# Side-chain requirements of a minibinder against a Treponema pyrophosphokinase

An arginine on a loop distinguishes this site on 2-amino-4-hydroxy-6-hydroxymethyldihydropteridine pyrophosphokinase, a folate biosynthesis enzyme from Treponema. It offers a binder both a positive charge and a long aliphatic stem to rest against.

Target sequence: MAGEFVVLGLGSNRKNDGLDCVGLLGEAVRELSPSFSRFCCSSIYRTKPMYVEAQDDFFNMAMCGVLRERWEPLRFLGEIHRIEALLGRNRAAEIRNGPRSLDIDIEYFGGMKISEPDLTVPHPRVHERAFVLVPACEALSAFGGQDALIEEYSTFLGRIGACGVEKFMDSRDFQNLRARV

Starting minibinder, 93 residues: MSKEEKLEEAMDKVDEKLEEIQEKPNASLEEIDEFFDLLEEVVEMADEDNKEEVKEFTKDYINSMAGYIQKHHSMEDLEDKQKKADKIYKKLQ

Folding the sequences together gives this model.
Amino acid sequence: MAGEFVVLGLGSNRKNDGLDCVGLLGEAVRELSPSFSRFCCSSIYRTKPMYVEAQDDFFNMAMCGVLRERWEPLRFLGEIHRIEALLGRNRAAEIRNGPRSLDIDIEYFGGMKISEPDLTVPHPRVHERAFVLVPACEALSAFGGQDALIEEYSTFLGRIGACGVEKFMDSRDFQNLRARV
Amino acid sequence: MSKEEKLEEAMDKVDEKLEEIQEKPNASLEEIDEFFDLLEEVVEMADEDNKEEVKEFTKDYINSMAGYIQKHHSMEDLEDKQKKADKIYKKLQ
């Protein structure tokens, strides 16, 4: 039985174990893809922290699609946390936990409103976040059939603008990168 | 007194604070400031022998905290904390 339609926001701003941010996002999509019967990814977008040397650029993308089976939202969050830990933490034998390199957020889950201590869907600040809305609109448009959600996200984006969120790697090039073994 | 042991202890405190914050969606801006206070202690231990290690550590943990703030706080809060982080980082050149 087909699961719900979901929209995921993915982000990275630091390397991990020889993978740059785009490589980490690619691996995240590869780990997520078995959960979907059909999905689309956006391009990779970059946000530069202006006038701040201490921080690297953020790279953001969206992934949307239909889950292969029905998931309880908190159980799906558990799978997301597993992937974040697998890819986003230093796996060397160290005494420290290490900083995270990968974030995966549930932006939309089957039209549900979820208010749990560990999960709020839709994200309470989605309406003010161009780095989420820009890639999400692209992924939704590529997937098709999501006109109401596209209209909602486009309305938010029209209010705040897309300044500072720039395409870094086109979705076709990102797909080619992910197709490599 | 080992300089290396003191540095490692300070780094451990930063790491533990980051994990404590990252395990919840609602860490306050005060808790985030405590993280930066601990990070500044690490930066103050920098010398010619450990400078590159401290610089790499500091940047890595700033990047990870910025991800948390981007996810859970306003863009205005992110900008404010980025300025604080940059001031700390620039002590290392």

That arginine, Arg96, and the target loop running to Arg100 initially meet binder helix 1. Helix 3 crosses target Asp56, Phe58 and Asp105, while helix 4 lies along target Val52 to Gln55. All structures and outcomes here are computed predictions, with nothing measured in a laboratory. Each variant is built on the current lead, initially the starting design, and its substitutions are retained only if it ranks better.

## Variant 1

G67S + K90E ranks worse than the starting design. In helix 3, Ser67 adds a side chain that meets target Phe58 and hydrogen-bonds to Asp103, while position 90 in helix 4 loses a marginal contact with target Glu53. Helix 4 also loses its packing against target Val52, which may outweigh the new bond.

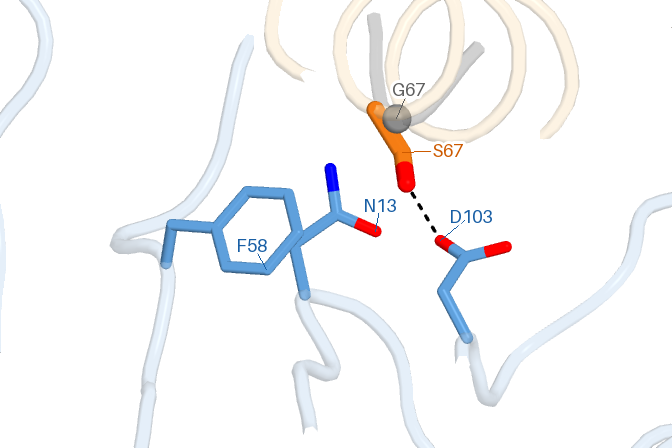
G67S beside target Asn13, Phe58 and Asp103, with the old side chain gray, the new one orange and target residues blue. The close-ups each come from a single predicted structure, whose polar contacts are dashed; the discussion ignores those that don't recur across predictions.

## Variant 2

Predicted affinity falls sharply with Y61I + H73T. The helix 3 tyrosine lies against target Gly98 and Pro99, whereas isoleucine finds no stable partner. Binder loop position 73 keeps its backbone hydrogen bond to target Arg129, so the missing aromatic ring is the likelier cause.

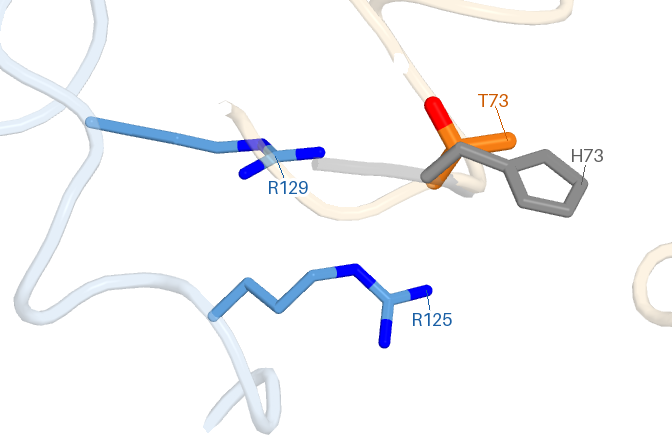
H73T with target Arg125 and Arg129.

## Variant 3

N63T + Q70R is predicted to improve binding and becomes the current lead. In helix 3, Thr63 gives up asparagine's bond to the target Asp56 side chain but keeps the bond to its backbone, and trades contact with Arg14 for Gln55 and Phe58. Binder Arg70 stays against target Phe58 and Phe131 and adds a hydrogen bond to Asn60. Threonine's methyl group and arginine's longer reach may both contribute.

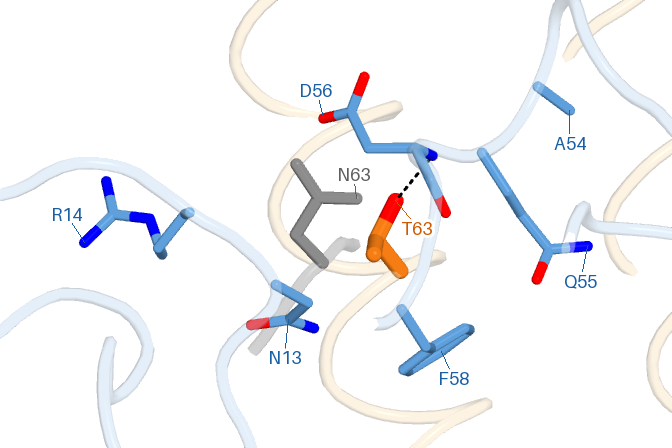
N63T among target Asn13, Arg14, Gln55, Asp56 and Phe58.

## Variant 4

By the model, F57S + R70F + K83H is far less likely to bind. No reliable placement of the binder emerges, so the new contacts are unknown. In the lead, binder Phe57 rests on target Arg96, Lys83 on target Tyr51, and Arg70 donates a hydrogen bond to target Asn60 that a phenyl ring cannot supply.

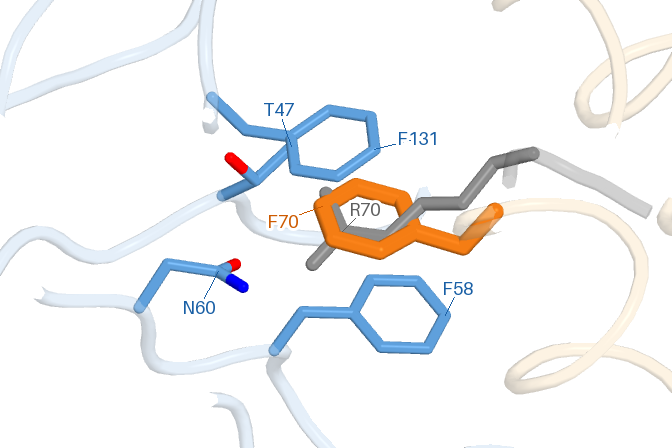
R70F with target Thr47, Phe58, Asn60 and Phe131.

## Variant 5

T63N + S74L + Q82L ranks far below the current lead. Restoring asparagine at binder position 63 recovers the bond to the target Asp56 side chain but forfeits packing against Asn13 and Phe58. Leu82 in helix 4 cannot preserve the hydrogen bond to target Gln55, and binder loop residue Leu74 has no lasting contact. The binder also shifts, so the cost may be distributed.

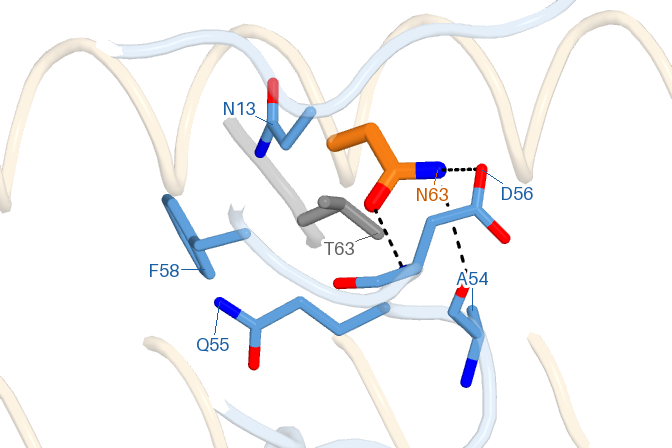
T63N near target Asn13, Gln55, Asp56 and Phe58.

## Variant 6

A much weaker binder is expected from D15N + T63N + R70Q. The two helix 3 reversions remove position 63's contact with target Phe58 and position 70's bond to target Asn60. In helix 1, Asn15 leaves target Arg96 and the Gly98 backbone for Ile95 as the binder moves. A neutral amide may hold this loop less well than a carboxylate.

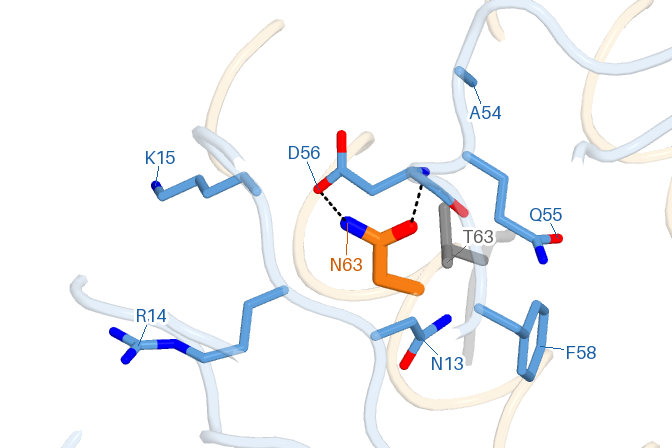
T63N with target Asn13, Arg14, Lys15, Asp56 and Phe58.

## Variant 7

K59E + Y61R + R70Y is predicted to impair binding severely. The complex is too uncertain to interpret, leaving only the old helix 3 contacts as evidence. Glu59 reverses a charge that pairs with target Asp56, Arg61 replaces the ring on target Gly98 and Pro99, and Tyr70 removes the guanidinium that reaches target Asn60.

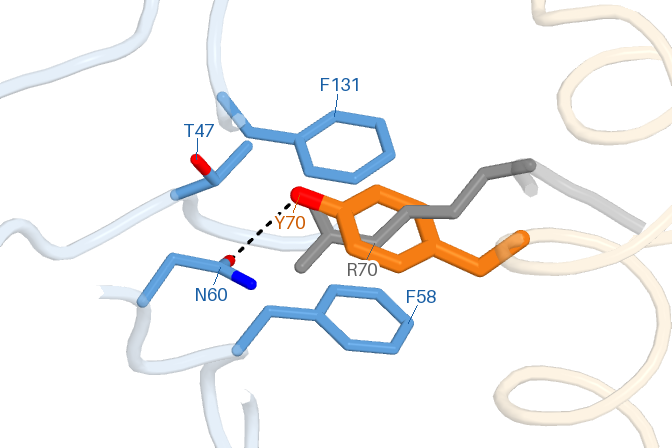
R70Y beside target Thr47, Phe58, Asn60 and Phe131.

## Variant 8

With L18F + E19K + D60S, predicted affinity falls. In helix 1, Phe18 still meets target Pro99, but Lys19 loses the hydrogen bond to target Asn97. In helix 3, Ser60 gives up the salt bridge to target Arg14. Removing acidic groups plausibly suits this arginine-rich surface poorly.

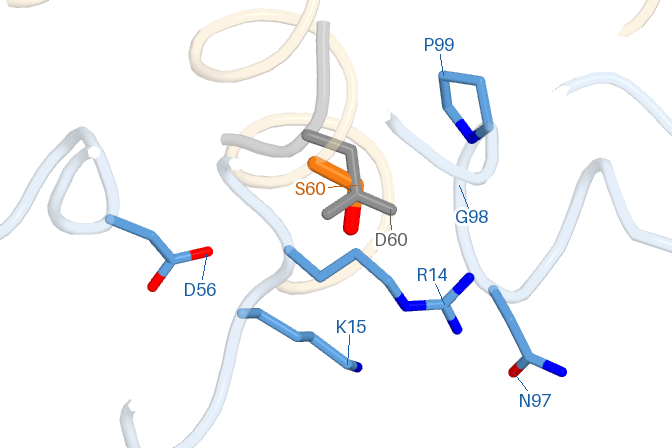
D60S among target Arg14, Lys15, Asp56 and Asn97 to Pro99.

## Variant 9

E8Q + E19R + A66D + M75L ranks worse. Neutral Gln8 in helix 1 loses the salt bridge to target Arg96, and binder Arg19 brings positive charge close to target Arg89. Binder Asp66 remains against target Phe58, while Leu75 only brushes the target. The helix 1 charge changes offer the simplest explanation, although neither is isolated.

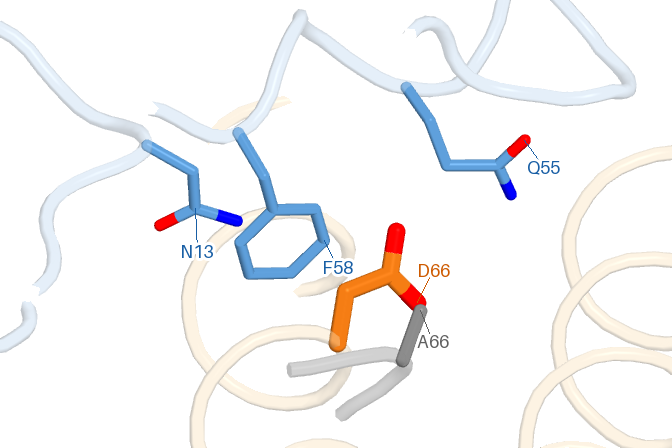
A66D with target Asn13, Gln55 and Phe58.

## Variant 10

Predicted affinity rises with Q22L + E23N + L78Y + K83P, and all four substitutions enter the current lead. In helix 4, Tyr78 reaches target residues that leucine does not, resting on Phe58 and hydrogen-bonding to Gln55, as suits a ring with a polar tip. Binder Pro83 maintains contact with target Tyr51. In helix 1, Leu22 stays against target Arg100 and Asn23 gains a hydrogen bond to it, so either helix could supply the benefit.

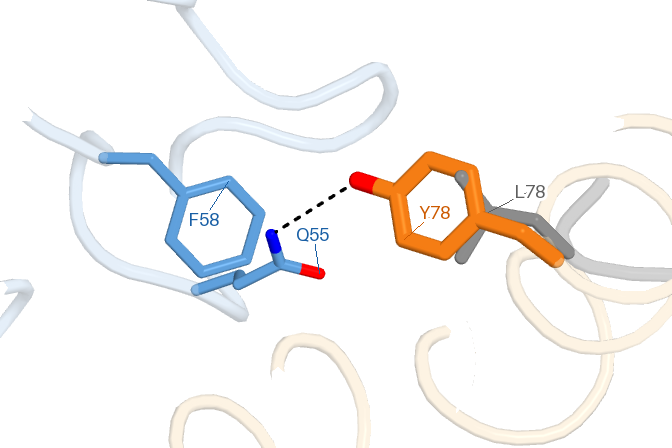
L78Y beside target Gln55 and Phe58.

## Variant 11

E9K + A66L is expected to be a weaker binder. Position 9 in helix 1 has no persistent target contact before or after, and Leu66 in helix 3 meets target Gln55 as alanine does. Binder Gln82 exchanges packing against target Met50 for a bond to its backbone. These contacts do not explain the decline.

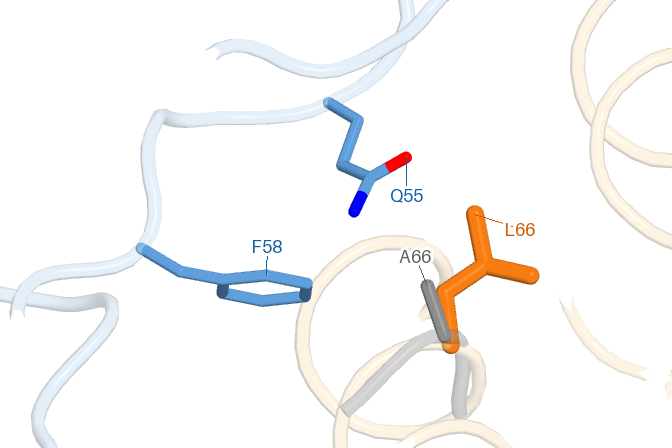
A66L with target Gln55 and Phe58.

## Variant 12

The model finds E8L + D15Q + R70Y + K71R much less likely to bind. In helix 1, Leu8 loses the salt bridge to target Arg96, and Gln15 the hydrogen bonds to target Asn97 and Gly98. In helix 3, Tyr70 lacks arginine's contacts with target Thr47, Asn60 and Phe58. Binder Arg71 still pairs with target Asp103 and Asp105, but its backbone no longer bonds to His123 or Arg129. These polar losses probably accumulate.

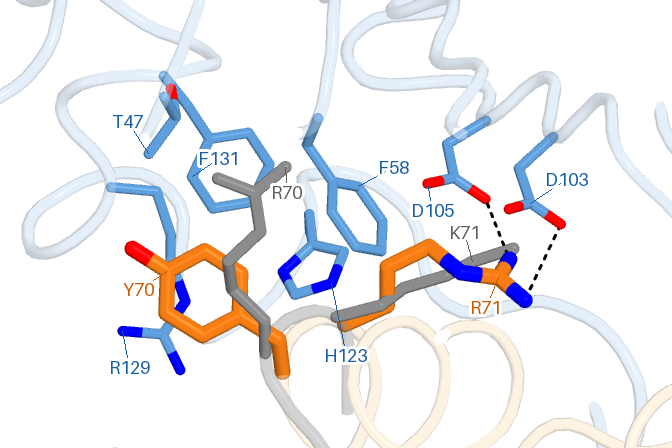
R70Y + K71R among target Thr47, Phe58, Asp103, Asp105, His123, Arg129 and Phe131.

## Variant 13

L18F + L22F + Y89N ranks far worse. The helix 1 phenylalanines keep contact with target Pro99 and Arg100, yet nearby binder Asp15 loses its bonds to target Asn97, suggesting that added bulk disturbs the fit. In helix 4, the smaller Asn89 retains target Ala54 but no longer covers Glu53.

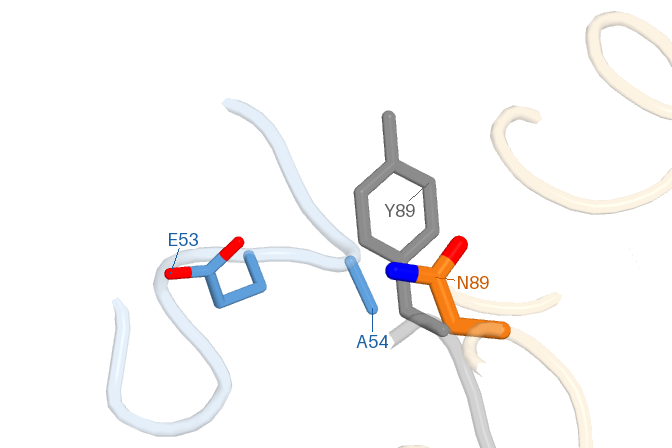
Y89N next to target Glu53 and Ala54.

## Variant 14

A66L + I69V + A85G is expected to be a stronger binder and becomes the current lead. Binder Leu66 remains on target Gln55, while Val69 and Gly85 only graze target Arg129 and Ala54, respectively. Elsewhere, binder Met75 gains target Phe131, and Gln82 bonds to the target Met50 backbone. A66L also appears in the lower-ranked variant 11, so its companions evidently matter; the smaller residues may let helices 3 and 4 settle differently.

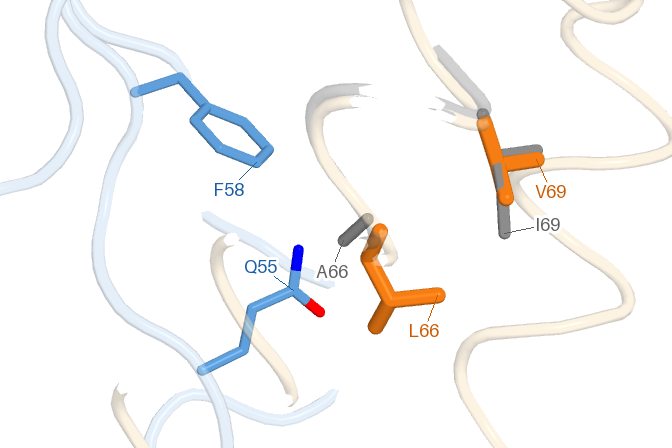
A66L + I69V with target Gln55 and Phe58.

## Variant 15

E19W + K59Y + Y61I brings a large fall in predicted affinity. Tyr59 in helix 3 forms new hydrogen bonds to target Gln55 and Asp56 but sacrifices the salt bridge to Asp56. Binder Trp19 likewise loses the salt bridge to target Arg100, and Ile61 again fails to hold target Pro99. Additional neutral contacts apparently cannot offset these losses.

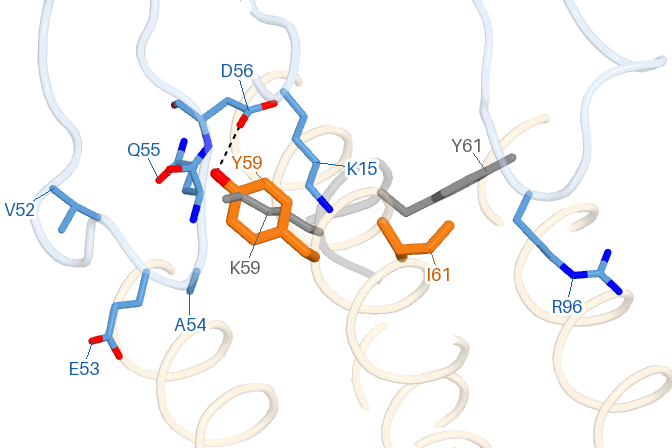
K59Y + Y61I with target Lys15, Val52 to Asp56, and Arg96.

## Variant 16

K59N + T63Y, both in helix 3, is predicted to impair binding greatly. Short, neutral Asn59 loses lysine's salt bridge to target Asp56 and its bond to the Glu53 backbone. Binder Tyr63 bonds to the target Gln55 backbone but no longer nestles against Asn13 and Phe58, perhaps because the ring is too large for threonine's niche.

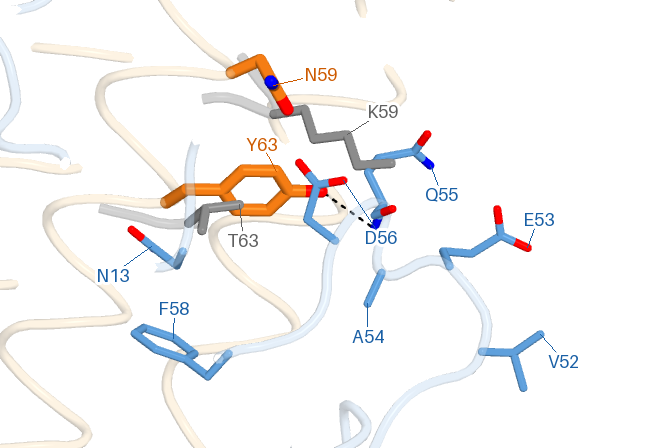
K59N + T63Y among target Asn13, Val52 to Asp56, and Phe58.

## Variant 17

L66Q + K71Q + Y78N is far less likely to bind, by the model. Binder Gln71 hydrogen-bonds to target Asp105 but lacks the charge to bridge Asp103 and Asp105. Binder Asn78 loses both target Gln55 and Phe58. Since binder Gln66 preserves contact with target Gln55, the other two substitutions are the likelier causes.

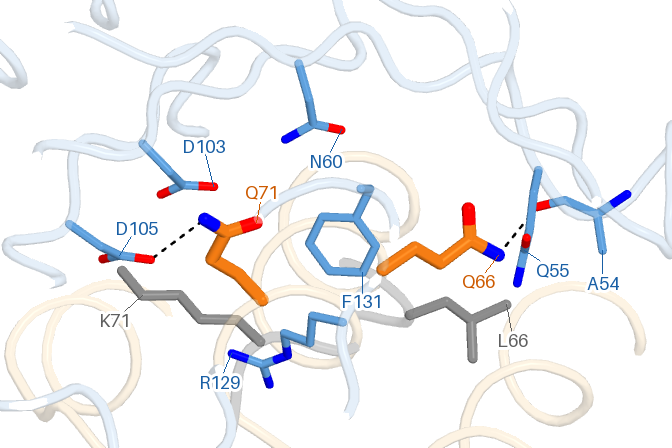
L66Q + K71Q with target Gln55, Asp103, Asp105 and Arg129.

## Variant 18

D15L + L18A + L66I + E79W ranks much worse than the current lead. In helix 1, nonpolar Leu15 abandons the hydrogen bonds to target Asn97 and Gly98 for contact with Ile95, and Ala18 falls short of target Pro99. Binder Ile66 stays on target Gln55 and Trp79 gains packing against target Met50, which seems too little to compensate.

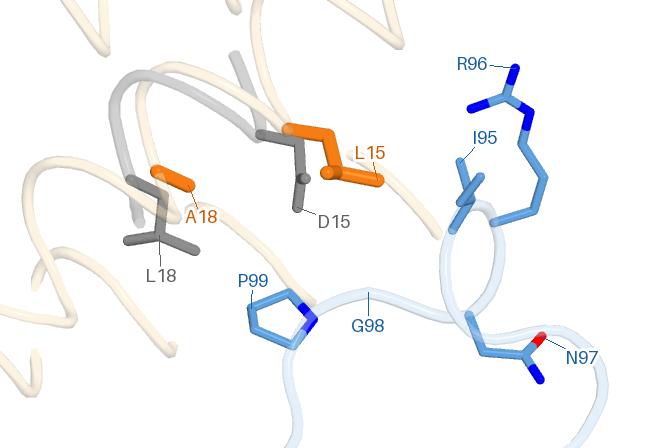
D15L + L18A along target Ile95 to Pro99.

## The final design and what the target favors

Variant 14 is the best design overall, ranking far above the start with a confidently predicted interface. It carries Q22L + E23N + N63T + A66L + I69V + Q70R + L78Y + K83P + A85G.

Final sequence: MSKEEKLEEAMDKVDEKLEEILNKPNASLEEIDEFFDLLEEVVEMADEDNKEEVKEFTKDYITSMLGYVRKHHSMEDYEDKQPKGDKIYKKLQ

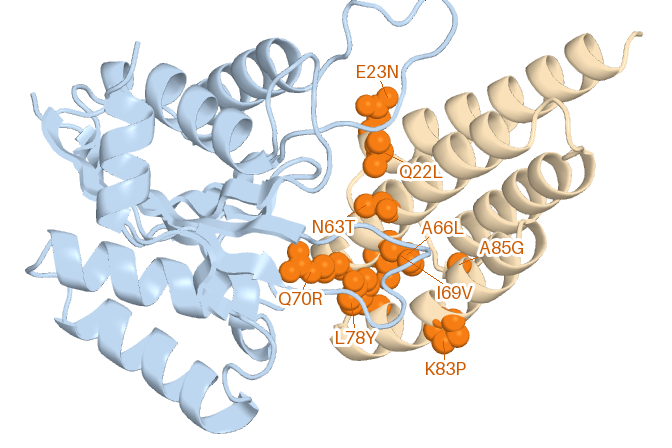
The final complex, with the target pale blue, the binder pale orange and side chains that differ from the start as orange spheres.

Because substitutions always arrive in groups, preferences at single positions remain inferences. On helix 1, the predictions favor acidic residues facing the target's Arg96 to Arg100 loop, especially Asp15 to accept backbone hydrogen bonds and Glu19 to pair with target Arg100. Leucines at binder positions 18 and 22 provide packing of moderate size.

On helix 3, they favor Lys59 opposite target Asp56, a positive Lys71 opposite target Asp103 and Asp105, and an aromatic Tyr61 over target Pro99. Around target Phe58, the preferred binder residues combine packing with hydrogen bonding: compact Thr63, long Arg70 and, from helix 4, Tyr78.

The predictions disfavor neutralizing or reversing the paired charges, placing aromatic rings at binder positions 18, 63 or 70, and shortening the side chains at 61 or 78. They favor adding contacts only where the existing salt bridges and loop hydrogen bonds are largely preserved.